# Mutating a helical minibinder against Filimonas FlgN

A lysine stood out on the helical surface of the target, the FlgN protein from Filimonas, placing a positive charge beside a nonpolar strip of leucines, an alanine and a valine. A minibinder of 67 residues was modeled against this surface. All structures here were predicted, and every verdict on binding was computed from them rather than measured.

Target sequence: MGSLLSIDVDQLQQESDRWKKKLELLLLENAVLKNRLAEVVNASHATVPFLETAEEYQNRFMQKDDIINLMRQDITEFDKLLAQSLHHNKDMMRAIVQRQRRLRKELSLLESTFKNLKGQFNQLL

Starting binder: MTAFEEIQRLLAFFHEQIRRAQAAGGTPATRRLTDSNKQDAEAVQRYADDPEVQAFLLAILEALKRQ

The two are predicted to dock like this:
Amino acid sequence: MGSLLSIDVDQLQQESDRWKKKLELLLLENAVLKNRLAEVVNASHATVPFLETAEEYQNRFMQKDDIINLMRQDITEFDKLLAQSLHHNKDMMRAIVQRQRRLRKELSLLESTFKNLKGQFNQLL
Amino acid sequence: MTAFEEIQRLLAFFHEQIRRAQAAGGTPATRRLTDSNKQDAEAVQRYADDPEVQAFLLAILEALKRQ
């Protein structure tokens, strides 16, 4: 019984570690996109409509940073709860599993929306 | 360009953006830009020597340059 709970905690921790690595890579990719946007703006004889479009992309990239950082905070809080789980009742473990499911869904949505943003930006280039 | 050279270029870019935002004053907008660029510089620097991250960043830069 205790070993099964310990195995479940290890699996939850491994997924959390994968989430943190994924968010780091997304943050780095978003940084490259912001750099590329600035390069394109600097290299162009920019019209007003183009500069307005560039400003919109800048804001969208900054919004992705905000979402990424909020998720990193949520995962940090999840890790704290998980580290305490070996001494908690079934209600606490149920809450932890429910929180993991929500975080997984949120990360999947972030990945999907980020992929769409990258695709739209690549078409602009 | 090598991965090292691209990483140094990214770091220089983020530091220049910080300098420009600080020179523009302490508005909420310039503070947000400063924080964003500091975060980007820290993330790139943290993994500057990691070969897997170097390959990841170079692949992204190559994909963007082909546009």

That lysine, target K34, met D40 and S36 on the binder's second helix. The third helix lay along target L25, L28 and V32, while the first covered target A31 and N35. Each binder mutant was built from and compared with the reference, the best design up to that point.

## R9D, F56N and L57N

Binder R9 formed a salt bridge with target E39, F56 lay against target L25 and E29, and L57 met target L28. The R9D, F56N and L57N substitutions sharply reduced predicted affinity. No reliable binding arrangement emerged. Polar asparagines probably covered the leucines poorly, although the charge reversal may also have contributed.

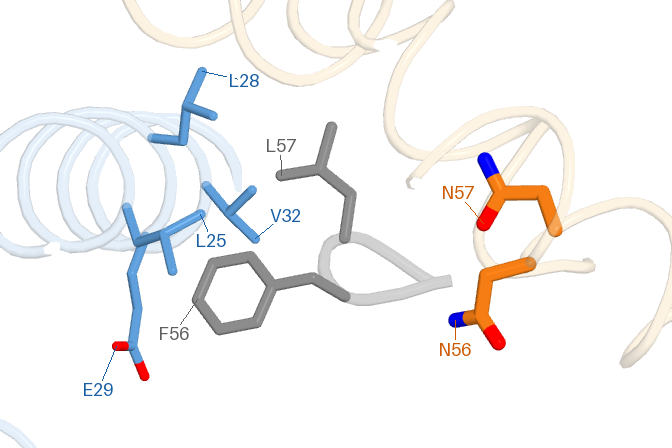
F56N and L57N overlaid on the reference pose near target L25, L28 and E29, with old side chains gray, new ones orange and target residues blue. Only one of the repeated predictions is pictured each time, with dashes for its possible hydrogen bonds; the text follows the consensus of the predictions, so the two can differ.

## F13E, D40M and F56E

Binder F13 rested on target N35 and A38, D40 touched target A31 while pairing with K34, and F56 covered target L25 and E29. When F13E, D40M and F56E were modeled, the complex was greatly destabilized. The binder sat differently, with M40 on target L28, E56 on target L25 and E13 lacking a steady partner. Losing both aromatic rings and the lysine pairing plausibly undermined the original fit.

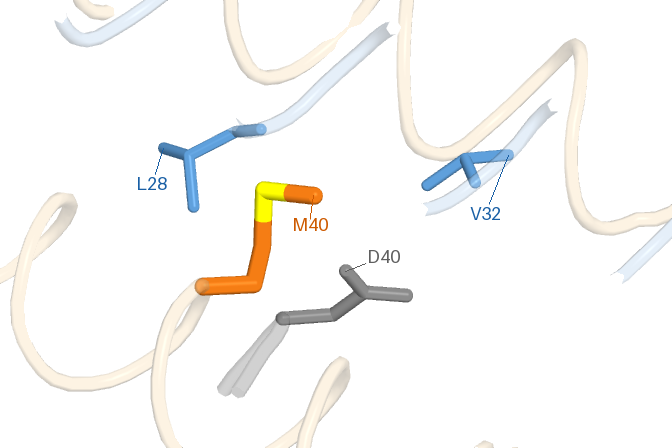
D40M near target L28 and V32, with the old binder overlaid on the mutant's pose.

## Q39N, D40E and I60M

Binder Q39 hydrogen-bonded to target N69, D40 paired with target K34, and I60 contacted target E29 and V32. As a result of Q39N, D40E and I60M, much predicted affinity was lost. The shorter N39 only grazed target N69, but E40 kept the salt bridge and added a hydrogen bond to target N30, and M60 retained its neighbors. Binder S36 and A43 even gained contacts, so the contacts did not readily explain the loss.

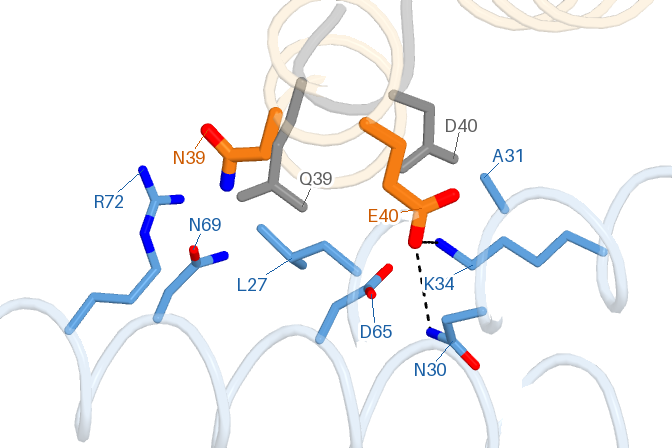
D40E and Q39N near target N30, K34, D65 and N69.

## A3D, D40M and V44H

Binder A3 had no steady target contact, D40 engaged target A31 and K34, and V44 brushed target L28. With A3D, D40M and V44H made, binding was expected to be far poorer. The pose shifted and M40 again settled on target L28, while D3 and H44 found no lasting partners. This recurrence suggested that the salt bridge helped position the binder, though D40M was never tested alone.

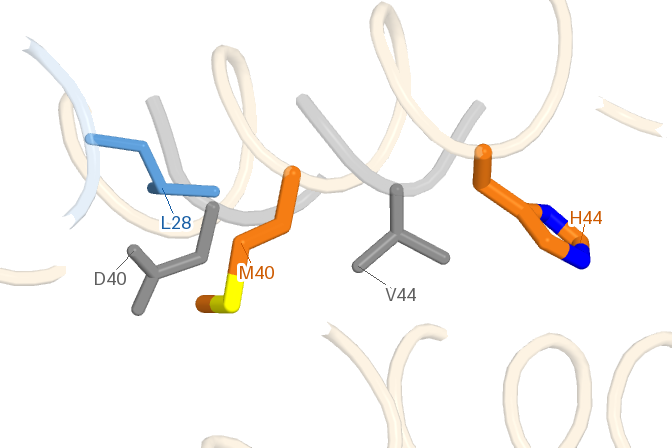
D40M and V44H near target L28, with the old binder overlaid on the mutant's pose.

## R9Y

R9Y put an aromatic ring in place of the arginine paired with target E39. This first-helix mutation left predicted binding about as it was. Y9 leaned against the same glutamate and hydrogen-bonded to it, perhaps compensating for the salt bridge. The mutation was not kept.

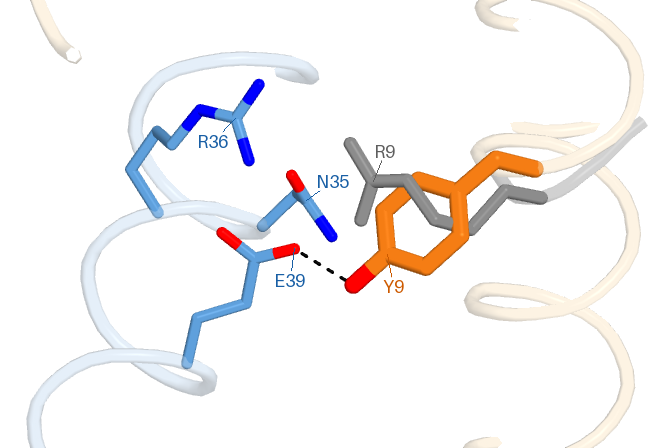
R9Y near target N35, R36 and E39.

## R9H, F13H and R32Y

Binder R9 paired with target E39, F13 covered target N35 and A38, and R32 lay on target M62 while pairing with D66. Judged against the reference, R9H, F13H and R32Y conferred greatly diminished predicted binding. The mutant could not be placed with confidence. Giving up both arginine pairings while making position 13 more polar may have been too much at once.

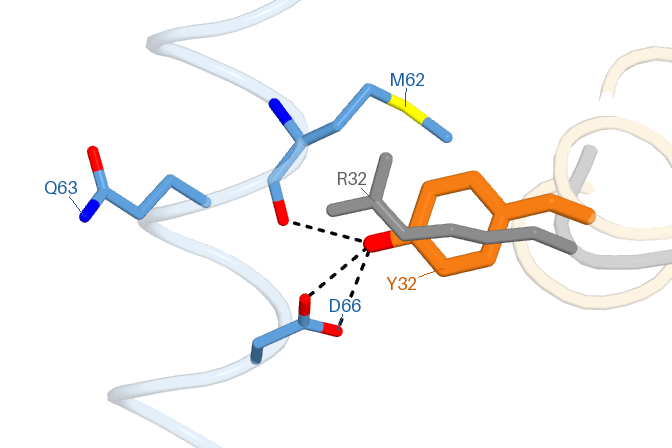
R32Y near target M62, Q63 and D66.

## Y47L, I60L and L64G

Binder Y47 touched target E24 and L28, I60 met target E29 and V32, and L64 rested against target L33 and R36. The Y47L, I60L and L64G substitutions enhanced predicted affinity. Both new leucines kept their predecessors' partners, and G64 made a backbone hydrogen bond to target R36. Trimming bulk may have let the helices settle more comfortably, but no single mutation could be credited. This mutant became the reference.

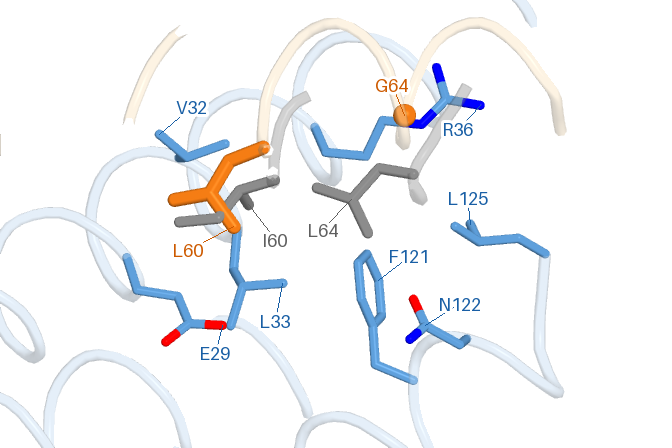
L64G and I60L near target E29, V32, L33 and R36.

## Q22E

Q22E added a negative charge at a first-helix position with no regular target contact. When it was modeled, the complex was essentially unaffected. E22 also stayed clear of the target, which probably explained the indifference, and it was not retained.

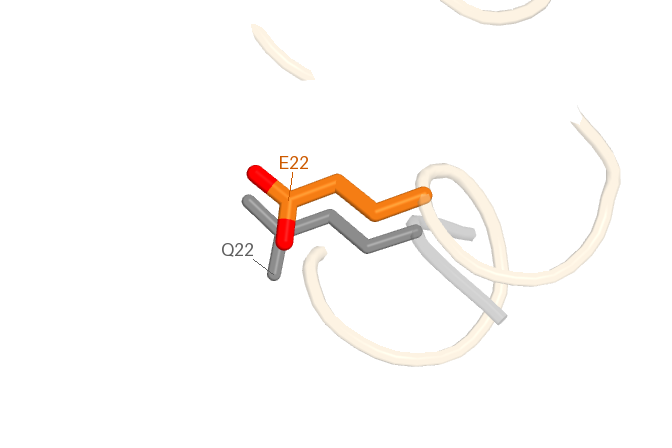
Q22E, with no target residue close enough to draw.

## F14W, R32L and L60P

Binder F14 sat on target A31, R32 on target M62, and L60 on target E29 and V32. With F14W, R32L and L60P, a large share of predicted affinity was lost. No dependable pose remained. Proline likely distorted the third helix, since it cannot donate a backbone hydrogen bond, and tryptophan may have crowded the target alanine.

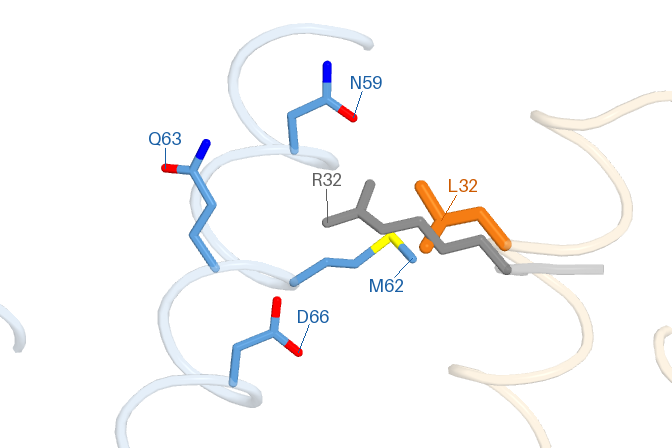
R32L overlaid on the reference pose near target N59, M62 and D66.

## R32S, Q39H and V53W

Binder R32 contacted target M62, Q39 hydrogen-bonded to target N69, and V53 skimmed target L25 and L28. Once R32S, Q39H and V53W were made, binding was predicted to be much poorer. The binder's placement became uncertain. One possibility was that tryptophan needed more room than the target leucines allowed.

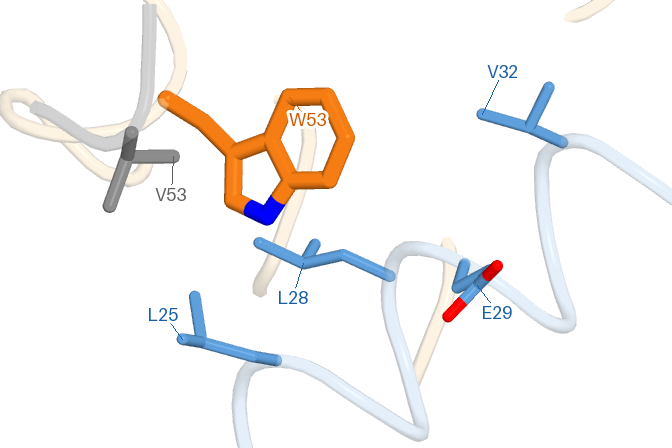
V53W overlaid on the reference pose near target L25, L28 and V32.

## F13A

F13A removed the ring that lay over target N35 and A38. This truncation in the binder strengthened predicted binding. A13 made only slight contact with target N35, while binder R20 gained a hydrogen bond to target N42. The ring may have held the first helix away from the target, so a contact need not have been a benefit. F13A was carried forward into the new reference.

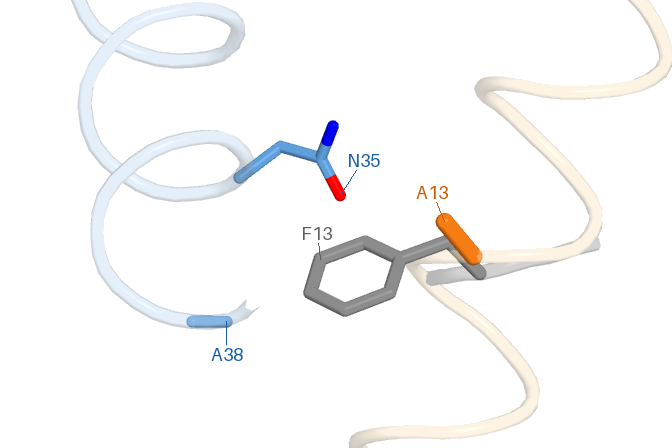
F13A near target N35 and A38.

## A13L, Q17A and L60A

Binder A13 grazed target N35, and Q17 grazed target A38 and N42. L60 covered target E29 and V32, its backbone now hydrogen-bonded to target R36. Relative to the reference, A13L, Q17A and L60A conferred much weaker modeled binding. No trustworthy pose was found, perhaps because bulk returned to position 13 just as the target valine lost some cover.

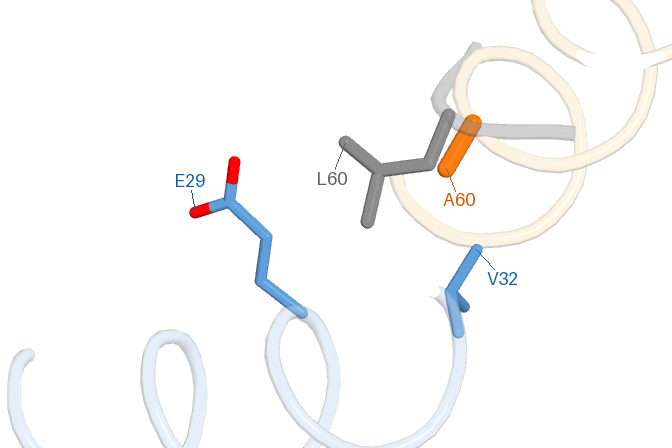
L60A near target E29 and V32.

## R32Q

R32Q replaced an arginine that still touched target M62 but no longer paired with target D66. The substitution was roughly neutral for predicted affinity. Q32 kept the methionine contact, suggesting that a positive charge was unnecessary here. The reference stayed unchanged.

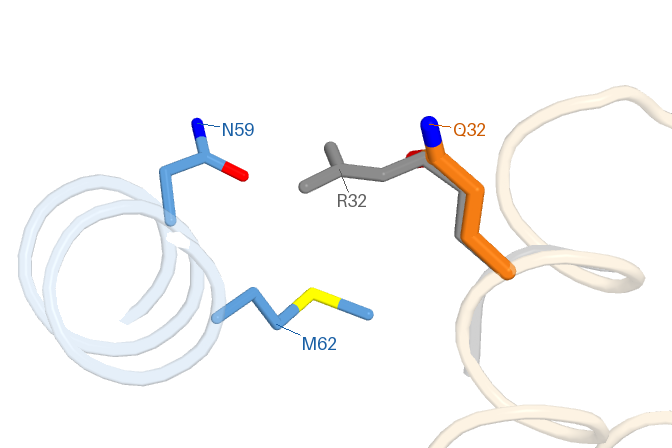
R32Q near target N59 and M62.

## D40R, V44N and L47Y

Binder D40 paired with target K34 despite lying near target D65, V44 brushed target L28, and L47 met target E24 and L28. When D40R, V44N and L47Y were modeled, the complex was severely destabilized. It had no well-defined arrangement. Arginine plausibly repelled the target lysine, though the polar N44 and restored tyrosine could have shared the blame.

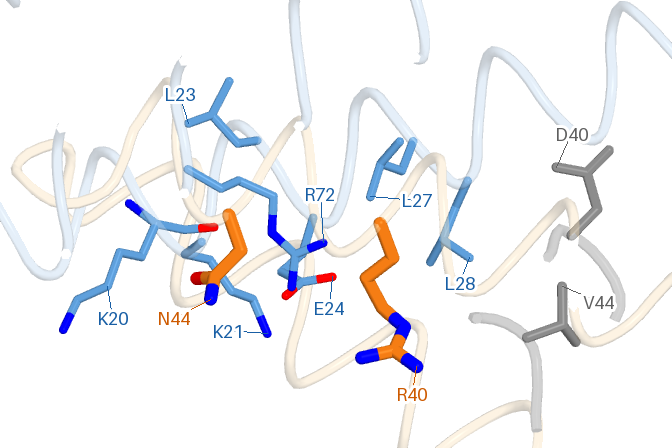
D40R and V44N overlaid on the reference pose near target E24, L27, L28 and R72.

## R20H, R32I and V44Y

Binder R20 hydrogen-bonded to target N42, R32 lay against target M62, and V44 just reached target L28. As a result of R20H, R32I and V44Y, predicted affinity fell steeply. The mutant could not be positioned reliably. Histidine may have been too short for the hydrogen bond, and tyrosine too large beside the nonpolar strip.

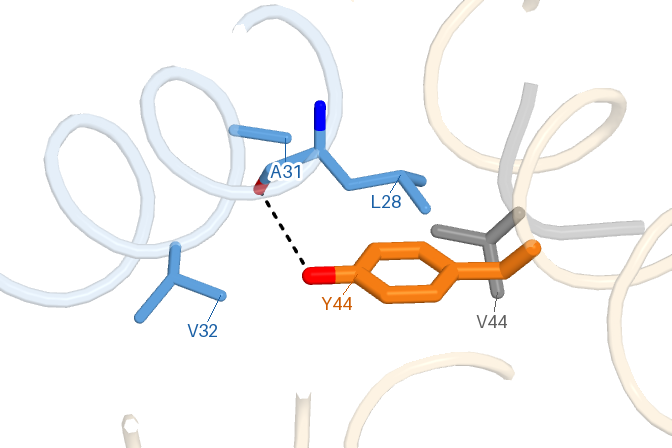
V44Y near target L28, A31 and V32.

## A63G

A63G removed the methyl group from a residue in marginal contact with target R36. With this mutation made, binding was expected to be comparable. G63 had no steady partner, while binder V53 came to rest on target L28. The alanine apparently contributed little, and the mutation was not adopted.

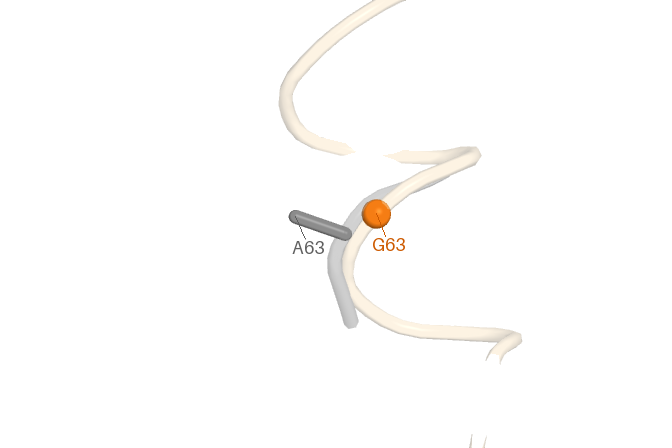
A63G, with no target residue within drawing distance.

## A13L, R20Y and D50F

Binder A13 lightly touched target N35, R20 hydrogen-bonded to target N42, and D50 formed a salt bridge with target K21. Located in the first helix and a loop, A13L, R20Y and D50F greatly weakened predicted binding. L13 pressed against target N35 and E39, but neither new aromatic residue held a contact. The added packing apparently failed to offset the lost polar links.

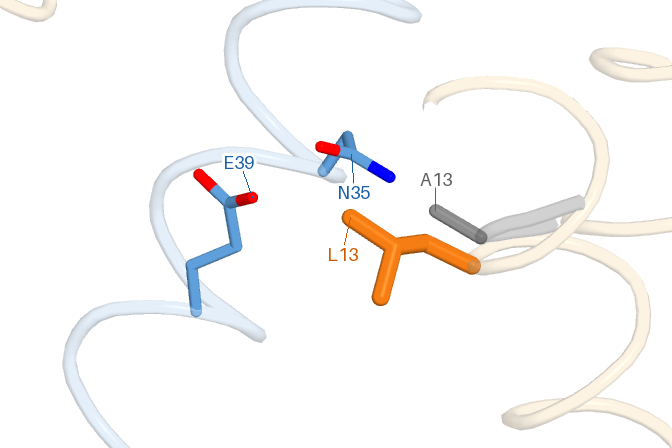
A13L near target N35 and E39.

## R46D

Binder R46 paired with target E24 but also lay near the like-charged target R72. Judged against the reference, R46D conferred no appreciable change in predicted binding. D46 made no persistent contact, and binder V53 settled against target L28. Losing an attraction and a repulsion together may have roughly canceled out. The reference kept its arginine.

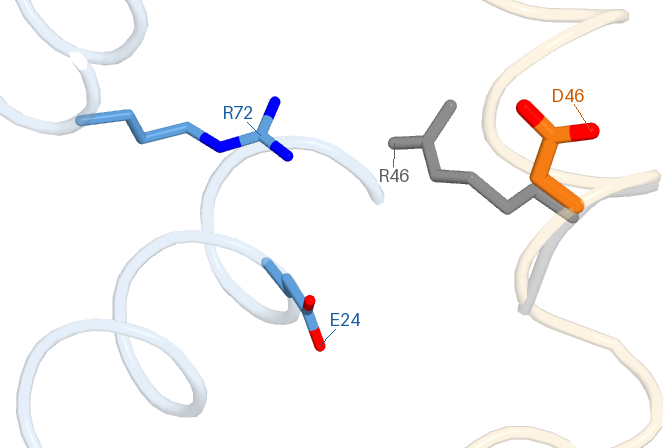
R46D near target E24 and R72.

## Q17I, F56I and G64W

Binder Q17 skimmed target A38 and N42, F56 covered target L25 and E29, and G64 by now only brushed target R36. The Q17I, F56I and G64W substitutions drastically reduced predicted affinity. No convincing pose emerged. Tryptophan may have crowded the target arginine, while isoleucine offered less surface than the ring it replaced.

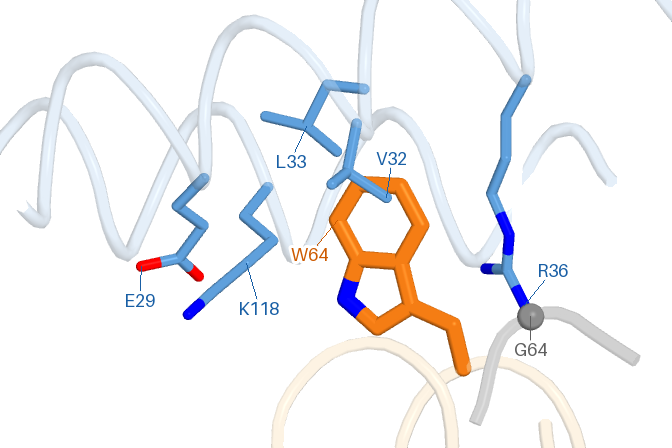
G64W near target V32, L33 and R36.

## The resulting design and the target's preferences

The best design carried F13A, Y47L, I60L and L64G. It was predicted to bind far better than the start, with a confidently modeled interface.

Final binder: MTAFEEIQRLLAAFHEQIRRAQAAGGTPATRRLTDSNKQDAEAVQRLADDPEVQAFLLALLEAGKRQ

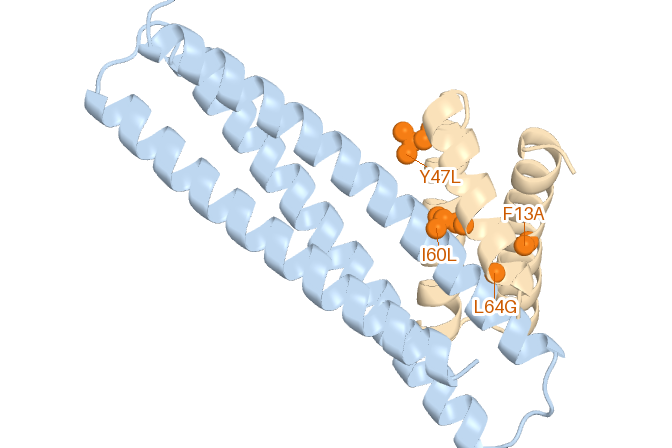
The final complex, with the target pale blue, the binder pale orange and side chains that differ from the start as orange spheres.

The predictions favored nonpolar cover for target L25, L28, A31 and V32, supplied by binder F14, L47, F56, L60 and L61, with L10 resting on target N35. They also favored small residues nearby: alanine at binder position 13, the only improvement isolated by a single mutation, and glycine at 64 in combination with the leucines at 47 and 60.

Polar partners surrounded this core. Binder D40 and S36 held target K34, the acidic D50 and E52 paired with target K21, and the long R20 reached target N42. Binder positions 9, 22, 32, 46 and 63 each tolerated the single mutation tried there, even where it removed a salt bridge.

The predictions disfavored mutants that replaced binder D40, even with glutamate, or gave up F56 or R20. They likewise argued against leucine at 13, large rings at 44, 53 or 64, and proline or alanine at 60. These warnings all came from combined mutations, so the cost of each change alone remained uncertain.